Q: The target is the flagellar basal body rod protein FlgB from Oscillospiraceae.

Target sequence: MSILDSVSTELIGKDLDGLWARQQAISDNLANFETPGYQTKSVSFENALKACLPDPAEPDAAQVTDGQRMEAVRSVEPQTAQTKEQKERADGNSVDLEQQEIEMARTALNYSYSLQAMSDTFSRLRTAITGK

Starting minibinder: DLEELIDKFEENLEEYKELVKKAQKRFKQAKKKGGKPKDLKDFLEVLKKIVKLSQKKNKPLIEEIIGKLEELEEELEE

This is the structural model for those sequences.
């Protein structure tokens, strides 16, 4: 088992995957804001990742091994769904431009934080492996 | 070689942050013009660059850095 096999590193990687999928979905929504019949896509993954974390209020959390937690994290995949609760325009398009811009800004900010966390992780692992 | 990869990753992160700021500026400019489809062209162009940087540069580079770290770990076990 390499030192690259940690729950923290896997969580950051899965978070990046989810945020990456969300960036793509929002870009598709915005590119199609005039496409008749287009339904806005959304991506979810954060609640599934949160469920993999230990809950210090639950005694059973101490009985879950790192291997079990790692398997649960690795099984999380981003889920893309079309939202049907937003108002549709006369052409059937449900894209809300201002909402999607706000979501892209939030997603981009979170992606930047997660990329920085991954960069810091790479630097610490390099030092642990090489002593530099 | 690993140092070069990490440096490139950090450069891409800074480029990503600048593109995000640019996209926000272009969206605000489009809203001042009325927010019509033709006014959003510049914003959508920047957004396309953001997605391309994320998909084509950041993701493969993370995989390459992980691979290099695995190589170095294996070499030190000898």
């Amino acid at each position: 088992m390499s030192i690259l096999d940690s729950v923290s590193t896997e969580l950051i990687g899965k978070d990046l995957d989810g945020l990456w999928a969300r960036q793509q979905a929002i870009s598709d929504n915005l590119a199609n804001f005039e496409t008749p019949g287009y339904q806005t896509k959304s991506v979810s993954f954060e609640n599934a990742l949160k469920a993999c974390l230990p809950d210090p209020a639950e005694p059973d959390a101490a009985q879950v091994t790192d291997g079990q937690r790692m398997e649960a994290v690795r099984s999380v995949e981003p889920q893309t769904a079309q939202t049907k609760e937003q108002k549709e325009r006369a052409d059937g398009n449900s894209v809300d431009l201002e909402q999607q811009e706000i979501e892209m800004a939030r997603t981009a900010l979170n992606y930047s934080y997660s990329l920085q966390a991954m960069s810091d992780t790479f630097s610490r692992l390099r030092t642990a492996i090489t002593g530099k | 070689d690993l140092e070069e990869l990490i440096d490139k990753f950090e450069e891409n992160l800074e480029e990503y942050k600048e593109l995000v700021k640019k996209a926000q500026k272009r969206f605000k400019q489009a809203k001042k013009k009325g927010g019509k489809p033709k006014d959003l062209k510049d914003f959508l162009e920047v957004l396309k660059k953001i997605v391309k940087l994320s998909q084509k540069k950041n993701k493969p580079l993370i995989e390459e850095i992980i691979g290099k770290l695995e190589e170095l770990e294996e070499e030190l076990e000898e």

All structures and outcomes here are computed predictions, and real binding may differ.

What does Y16S/S54F do to the binder?

A: Computed binding goes down. In the template, the best design so far, Y16 on helix 1 lies against target Q23, A108 and Y111, hydrogen bonding to Q23, while S54 on helix 2 bonds to target Y111. The mutant has no reliable pose. Losing one ring or crowding in another could be responsible.

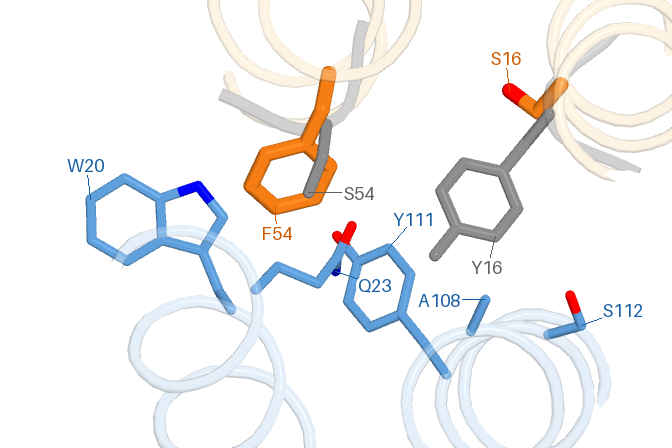
Y16S/S54F overlaid on the template's pose near target W20, Q23 and Y111, with old side chains gray, new ones orange and target residues blue. Here and below, any dashes link polar atoms that lie close in one sampled model; a bond that most other predictions lack is treated as absent in the text.

Q: What about E3D/F27M, both on helix 1?

A: The pair is predicted to be harmless, with no real gain. D3 keeps the salt bridge to target R126 and adds one to K132, and M27 rests on target E101 as the phenylalanine does. Binder K31 loses its salt bridge to target E98. The template stays.

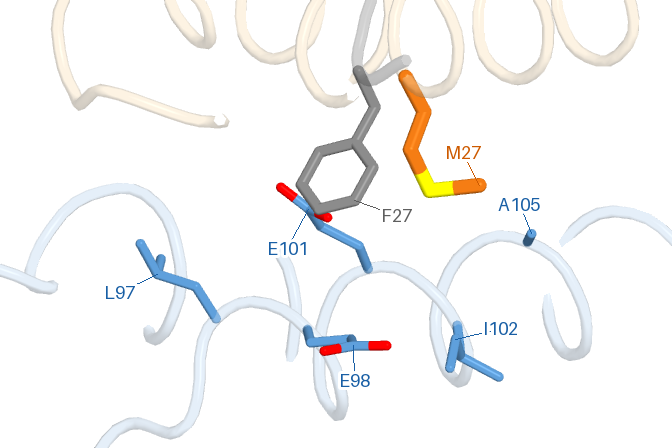
F27M beside target L97, E98 and E101.

Q: And I6L/F9R?

A: This mutant is expected to reduce affinity sharply, and it cannot be placed with confidence. Binder I6 normally touches target F122, and F9 covers target L115 and S119. A charged arginine seems ill suited to that largely hydrophobic surface, though the leucine may share the blame.

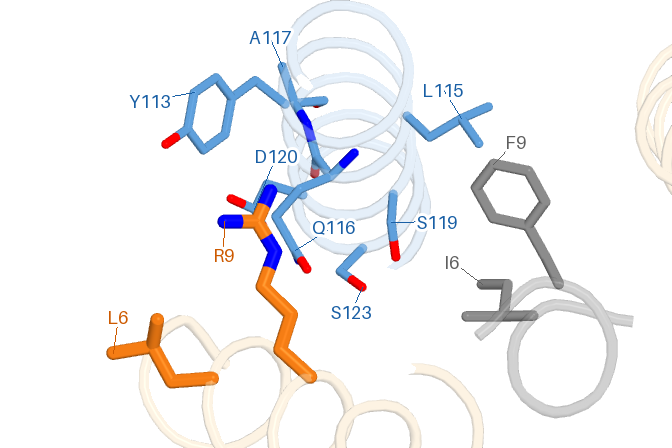
I6L/F9R overlaid on the template's pose near target L115, Q116 and S119.

Q: How does L72E/E73G fare, near the end of helix 2?

A: Computed binding holds about level, so neither edit is kept. Position 72 only grazes target I129 with either residue. Glycine gives up E73's packing on target S2 and I129 and its hydrogen bond to the I3 backbone, which suggests those contacts are dispensable.

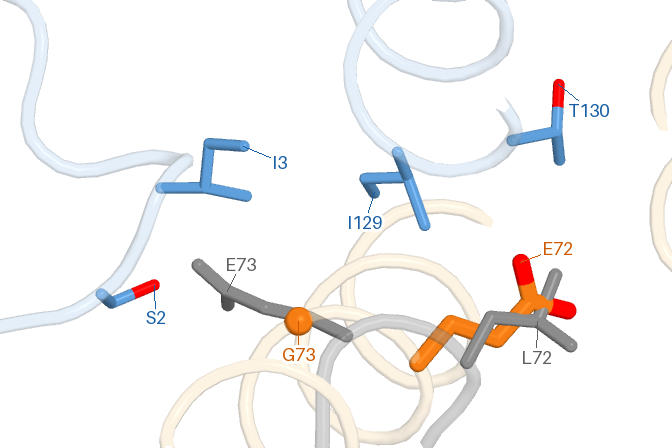
L72E/E73G beside target S2, I3 and I129.

Q: What happens with E73M alone?

A: It is predicted to strengthen binding, and the mutant becomes the template. M73 drops the contacts with target S2 and I3 but still lies against I129. A nonpolar chain may suit that isoleucine better than a carboxylate does, although no new contact accounts for the gain.

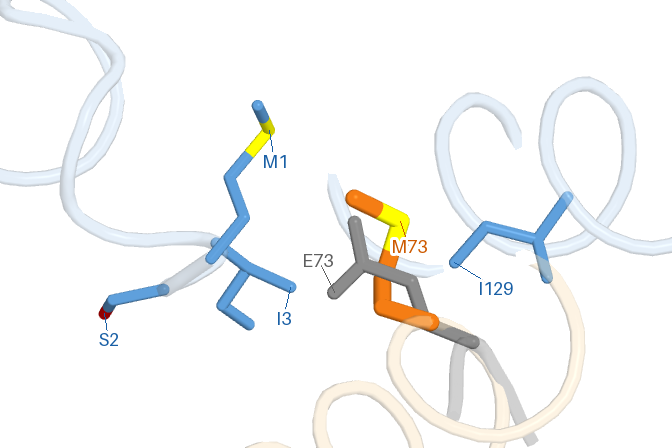
E73M beside target S2, I3 and I129.

Q: What does E10Y do?

A: Computed binding goes down steeply, leaving no trustworthy pose. Binder E10, on helix 1, hydrogen bonds to target S119. Tyrosine can form hydrogen bonds too, but its rigid ring probably cannot fit the space or supply the same geometry.

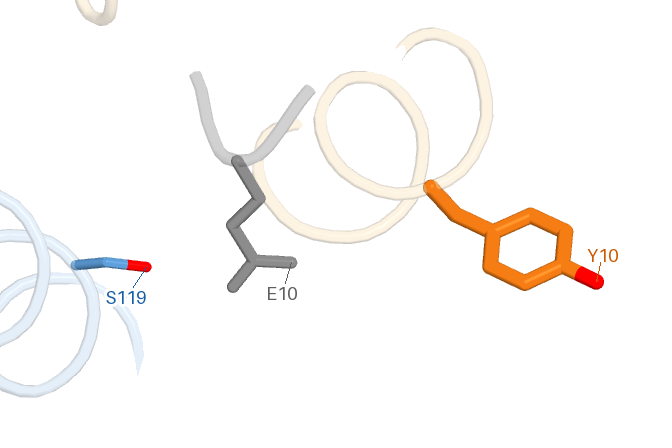
E10Y overlaid on the template's pose near target S119.

Q: And V20K/L47Y, one edit on each helix?

A: Together they are expected to enhance affinity, and both join the template. K20 keeps valine's contact with target A108 and reaches S112 with a hydrogen bond. Y47 retains target S27 and M104, trading L30 for Q23 and I26, a partly polar patch that plausibly suits tyrosine. Binder Y16 also shifts its hydrogen bond from target Q23 to the A108 backbone. The credit cannot be split between the edits.

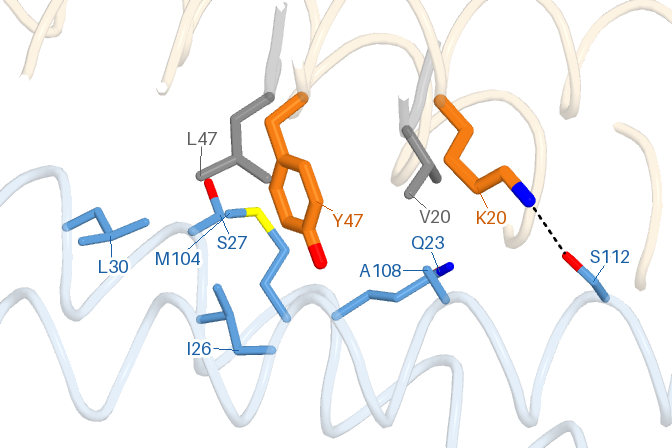
V20K/L47Y among target Q23, I26, S27, M104, A108 and S112.

Q: What comes of Y16L?

A: The edit is predicted to be very harmful. Binder Y16 spans target Y111, S112 and L115 while bonding to the A108 backbone, whereas leucine touches only Y111. Hydrophobic character alone appears insufficient without the ring's reach and its hydroxyl.

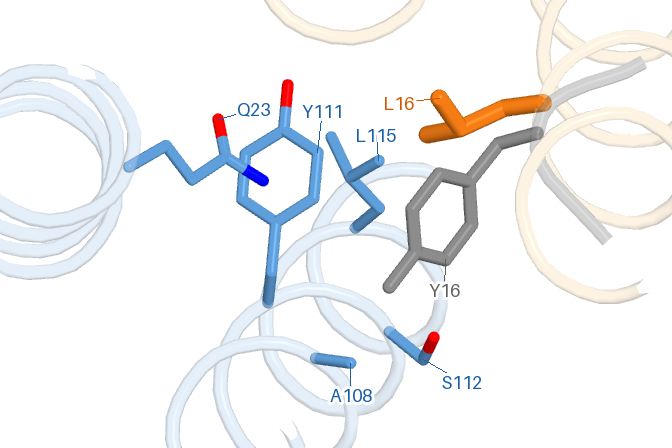
Y16L beside target A108, Y111, S112 and L115.

Q: How about Y47L/I66Q?

A: It is predicted to weaken binding greatly, and no dependable pose emerges. The mutant removes the tyrosine lying across target Q23, I26, S27 and M104, and puts a polar amide where binder I66 meets target F122. Earlier templates dock with L47, which casts suspicion on glutamine, but neither edit is isolated.

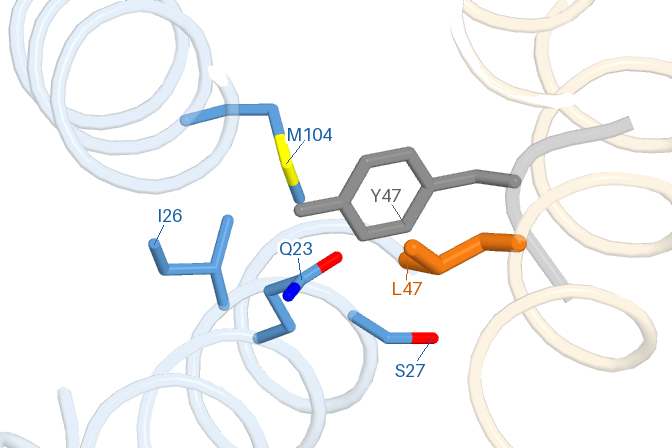
Y47L near target Q23, I26, S27 and M104.

Q: What does Y47M do by itself?

A: Computed binding goes down a long way. Methionine holds on to target M104 but loses Q23, I26 and S27, and farther off binder E3 loses its salt bridge to target R126. In this template, the broad tyrosine ring seems to cover a surface that a slim chain cannot.

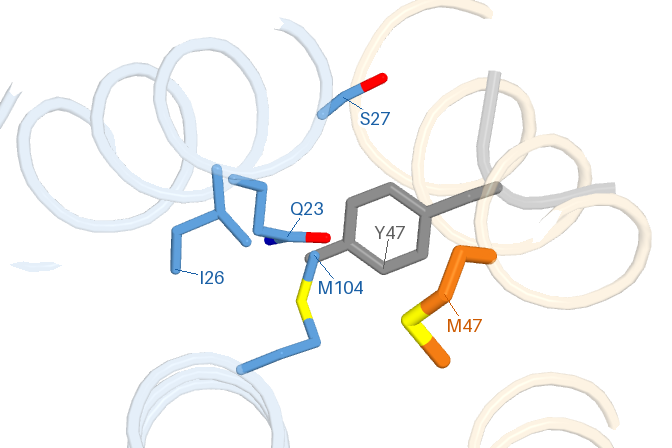
Y47M beside target Q23, I26, S27 and M104.

Q: And F27K/S54L?

A: Affinity is expected to fall substantially, with the pose left uncertain. Binder F27 now sits on target L30, E101 and M104, and lysine would bring a charge to the two hydrophobic ones. Binder S54 nestles against target W20 and bonds to Q23 and Y111, which leucine's side chain cannot do. Either change could explain the loss.

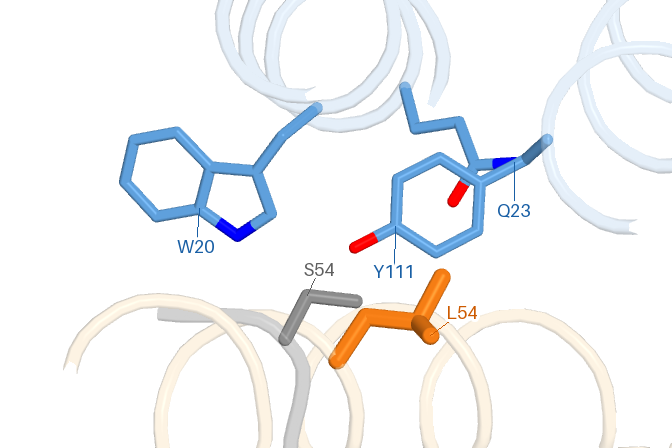
S54L near target W20, Q23 and Y111.

Q: What is the effect of Y16S/L40F?

A: This combination is predicted to be harmful. F40 makes firmer contact with target L97 than leucine does, but S16 hardly reaches target Y111 and loses tyrosine's other partners. Binder K20 also loses its bond to target S112. The missing tyrosine is the likelier cause, though the drop is smaller than with Y16L.

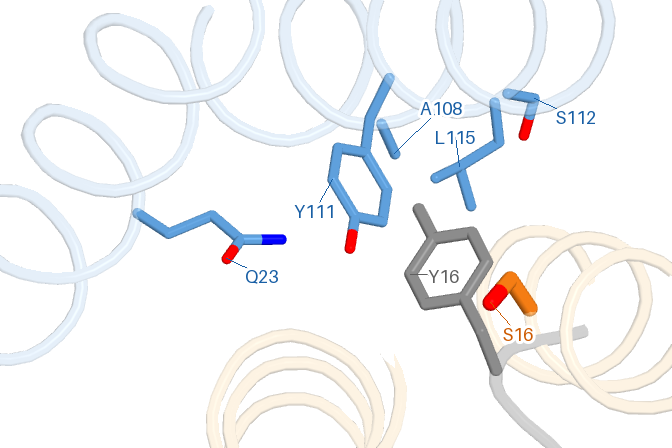
Y16S beside target A108, Y111, S112 and L115.

Q: What about L13I/P37K?

A: Computed binding goes up, and both edits are carried forward. I13 touches target L115 just as leucine does. At the start of helix 2, K37 gives up proline's contact with target F33, stays against E34 and hydrogen bonds to it through its own backbone. Proline lacks the backbone NH to donate such a bond. Binder N58 also gains a bond to target Y111. These bonds may explain the gain, but neither edit is tested alone.

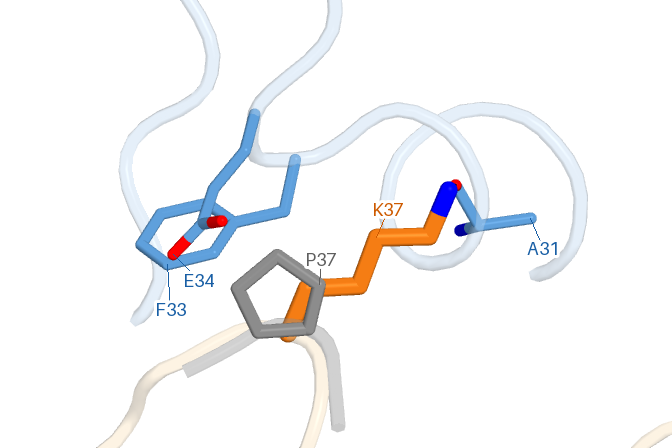
P37K beside target A31, F33 and E34.

Q: How does L69M/L76K do?

A: The mutant is predicted to be harmless but no better, and the template stands. M69 meets the same target residues as leucine: F122, L125 and I129. K76 swaps packing on target I129 for a hydrogen bond to its backbone, apparently an even trade.

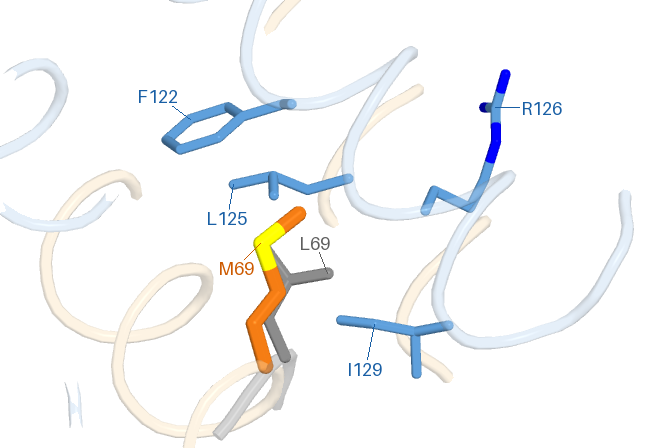
L69M among target F122, L125, R126 and I129.

Q: And K37H/L76Y?

A: Expected affinity is essentially unchanged, so these edits are left out. H37 preserves the backbone bond to target E34 and adds a bond to the backbone of target A31. Y76 extends from target I129 to T130. The extra contacts bring no evident benefit at these edges of the interface.

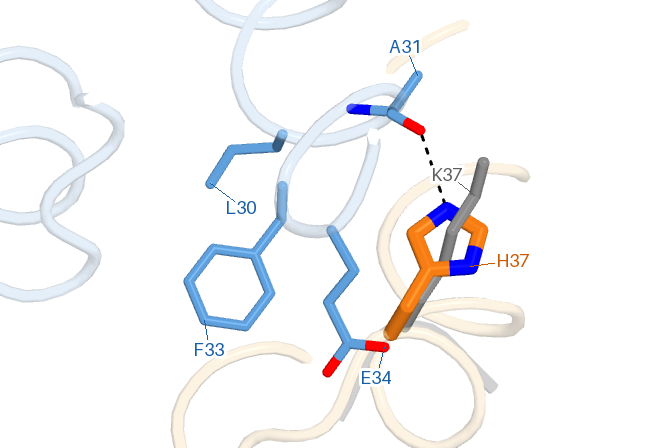
K37H beside target A31, F33 and E34.

Q: What does Y16M/G35L do?

A: It is predicted to weaken binding. M16 keeps only target Y111, losing S112, L115 and the bond to A108, and binder K20 again lets go of target S112. In the binder's loop, L35 makes only glancing contact with the target, as glycine does. The result fits a need for tyrosine at 16, though replacing a flexible loop glycine may also matter.

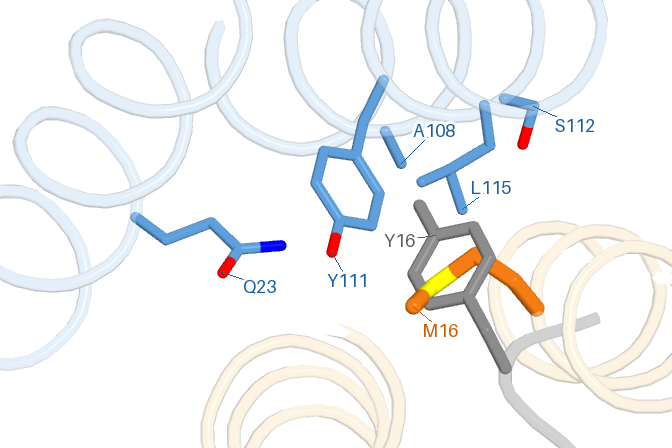
Y16M beside target A108, Y111, S112 and L115.

Q: Which design comes out best overall?

A: The template carrying L13I/V20K/P37K/L47Y/E73M. Its computed binding is far stronger than that of the starting design, and its interface is confidently predicted.

Final sequence: DLEELIDKFEENIEEYKELKKKAQKRFKQAKKKGGKKKDLKDFLEVYKKIVKLSQKKNKPLIEEIIGKLEELMEELEE

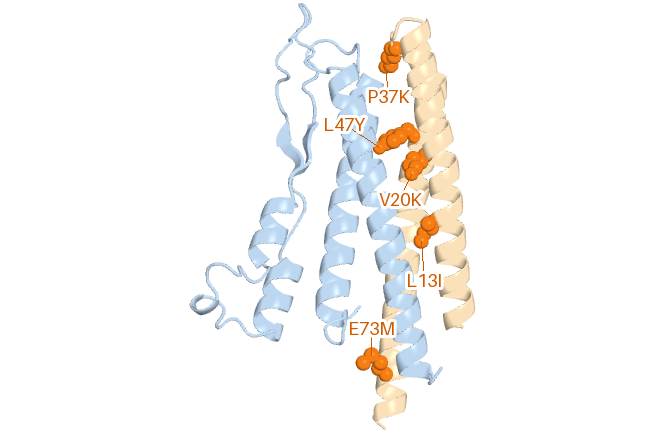
The final complex, with the target pale blue, the binder pale orange and side chains that differ from the start as orange spheres.

Q: What does this target want from a binder?

A: The predictions favor two tyrosines in the middle of the interface. Binder Y16 covers target Y111, S112 and L115 and bonds to the A108 backbone, while Y47 covers target Q23, I26, S27 and M104. Single edits to nonaromatic residues at either position carry a large predicted cost.

On either side, the favored designs use hydrophobic side chains. Binder I6, F9, I62, I65, I66 and L69 surround target F122, M73 meets target I129, and F27, F43 and L44 gather on target L30. Polar links complete the fit: binder E10 to target S119, K20 to S112, S54 to Q23 and Y111, and the backbone at 37 to E34. The support for K20 and K37 comes only from paired edits.

The predictions argue against replacing either tyrosine or putting tyrosine at 10. Less certainly, they disfavor bulk at 54 and charged or polar residues at 9, 27 and 66. Binder positions 3, 72 and 76 appear tolerant, but the edits there bring no clear predicted gain.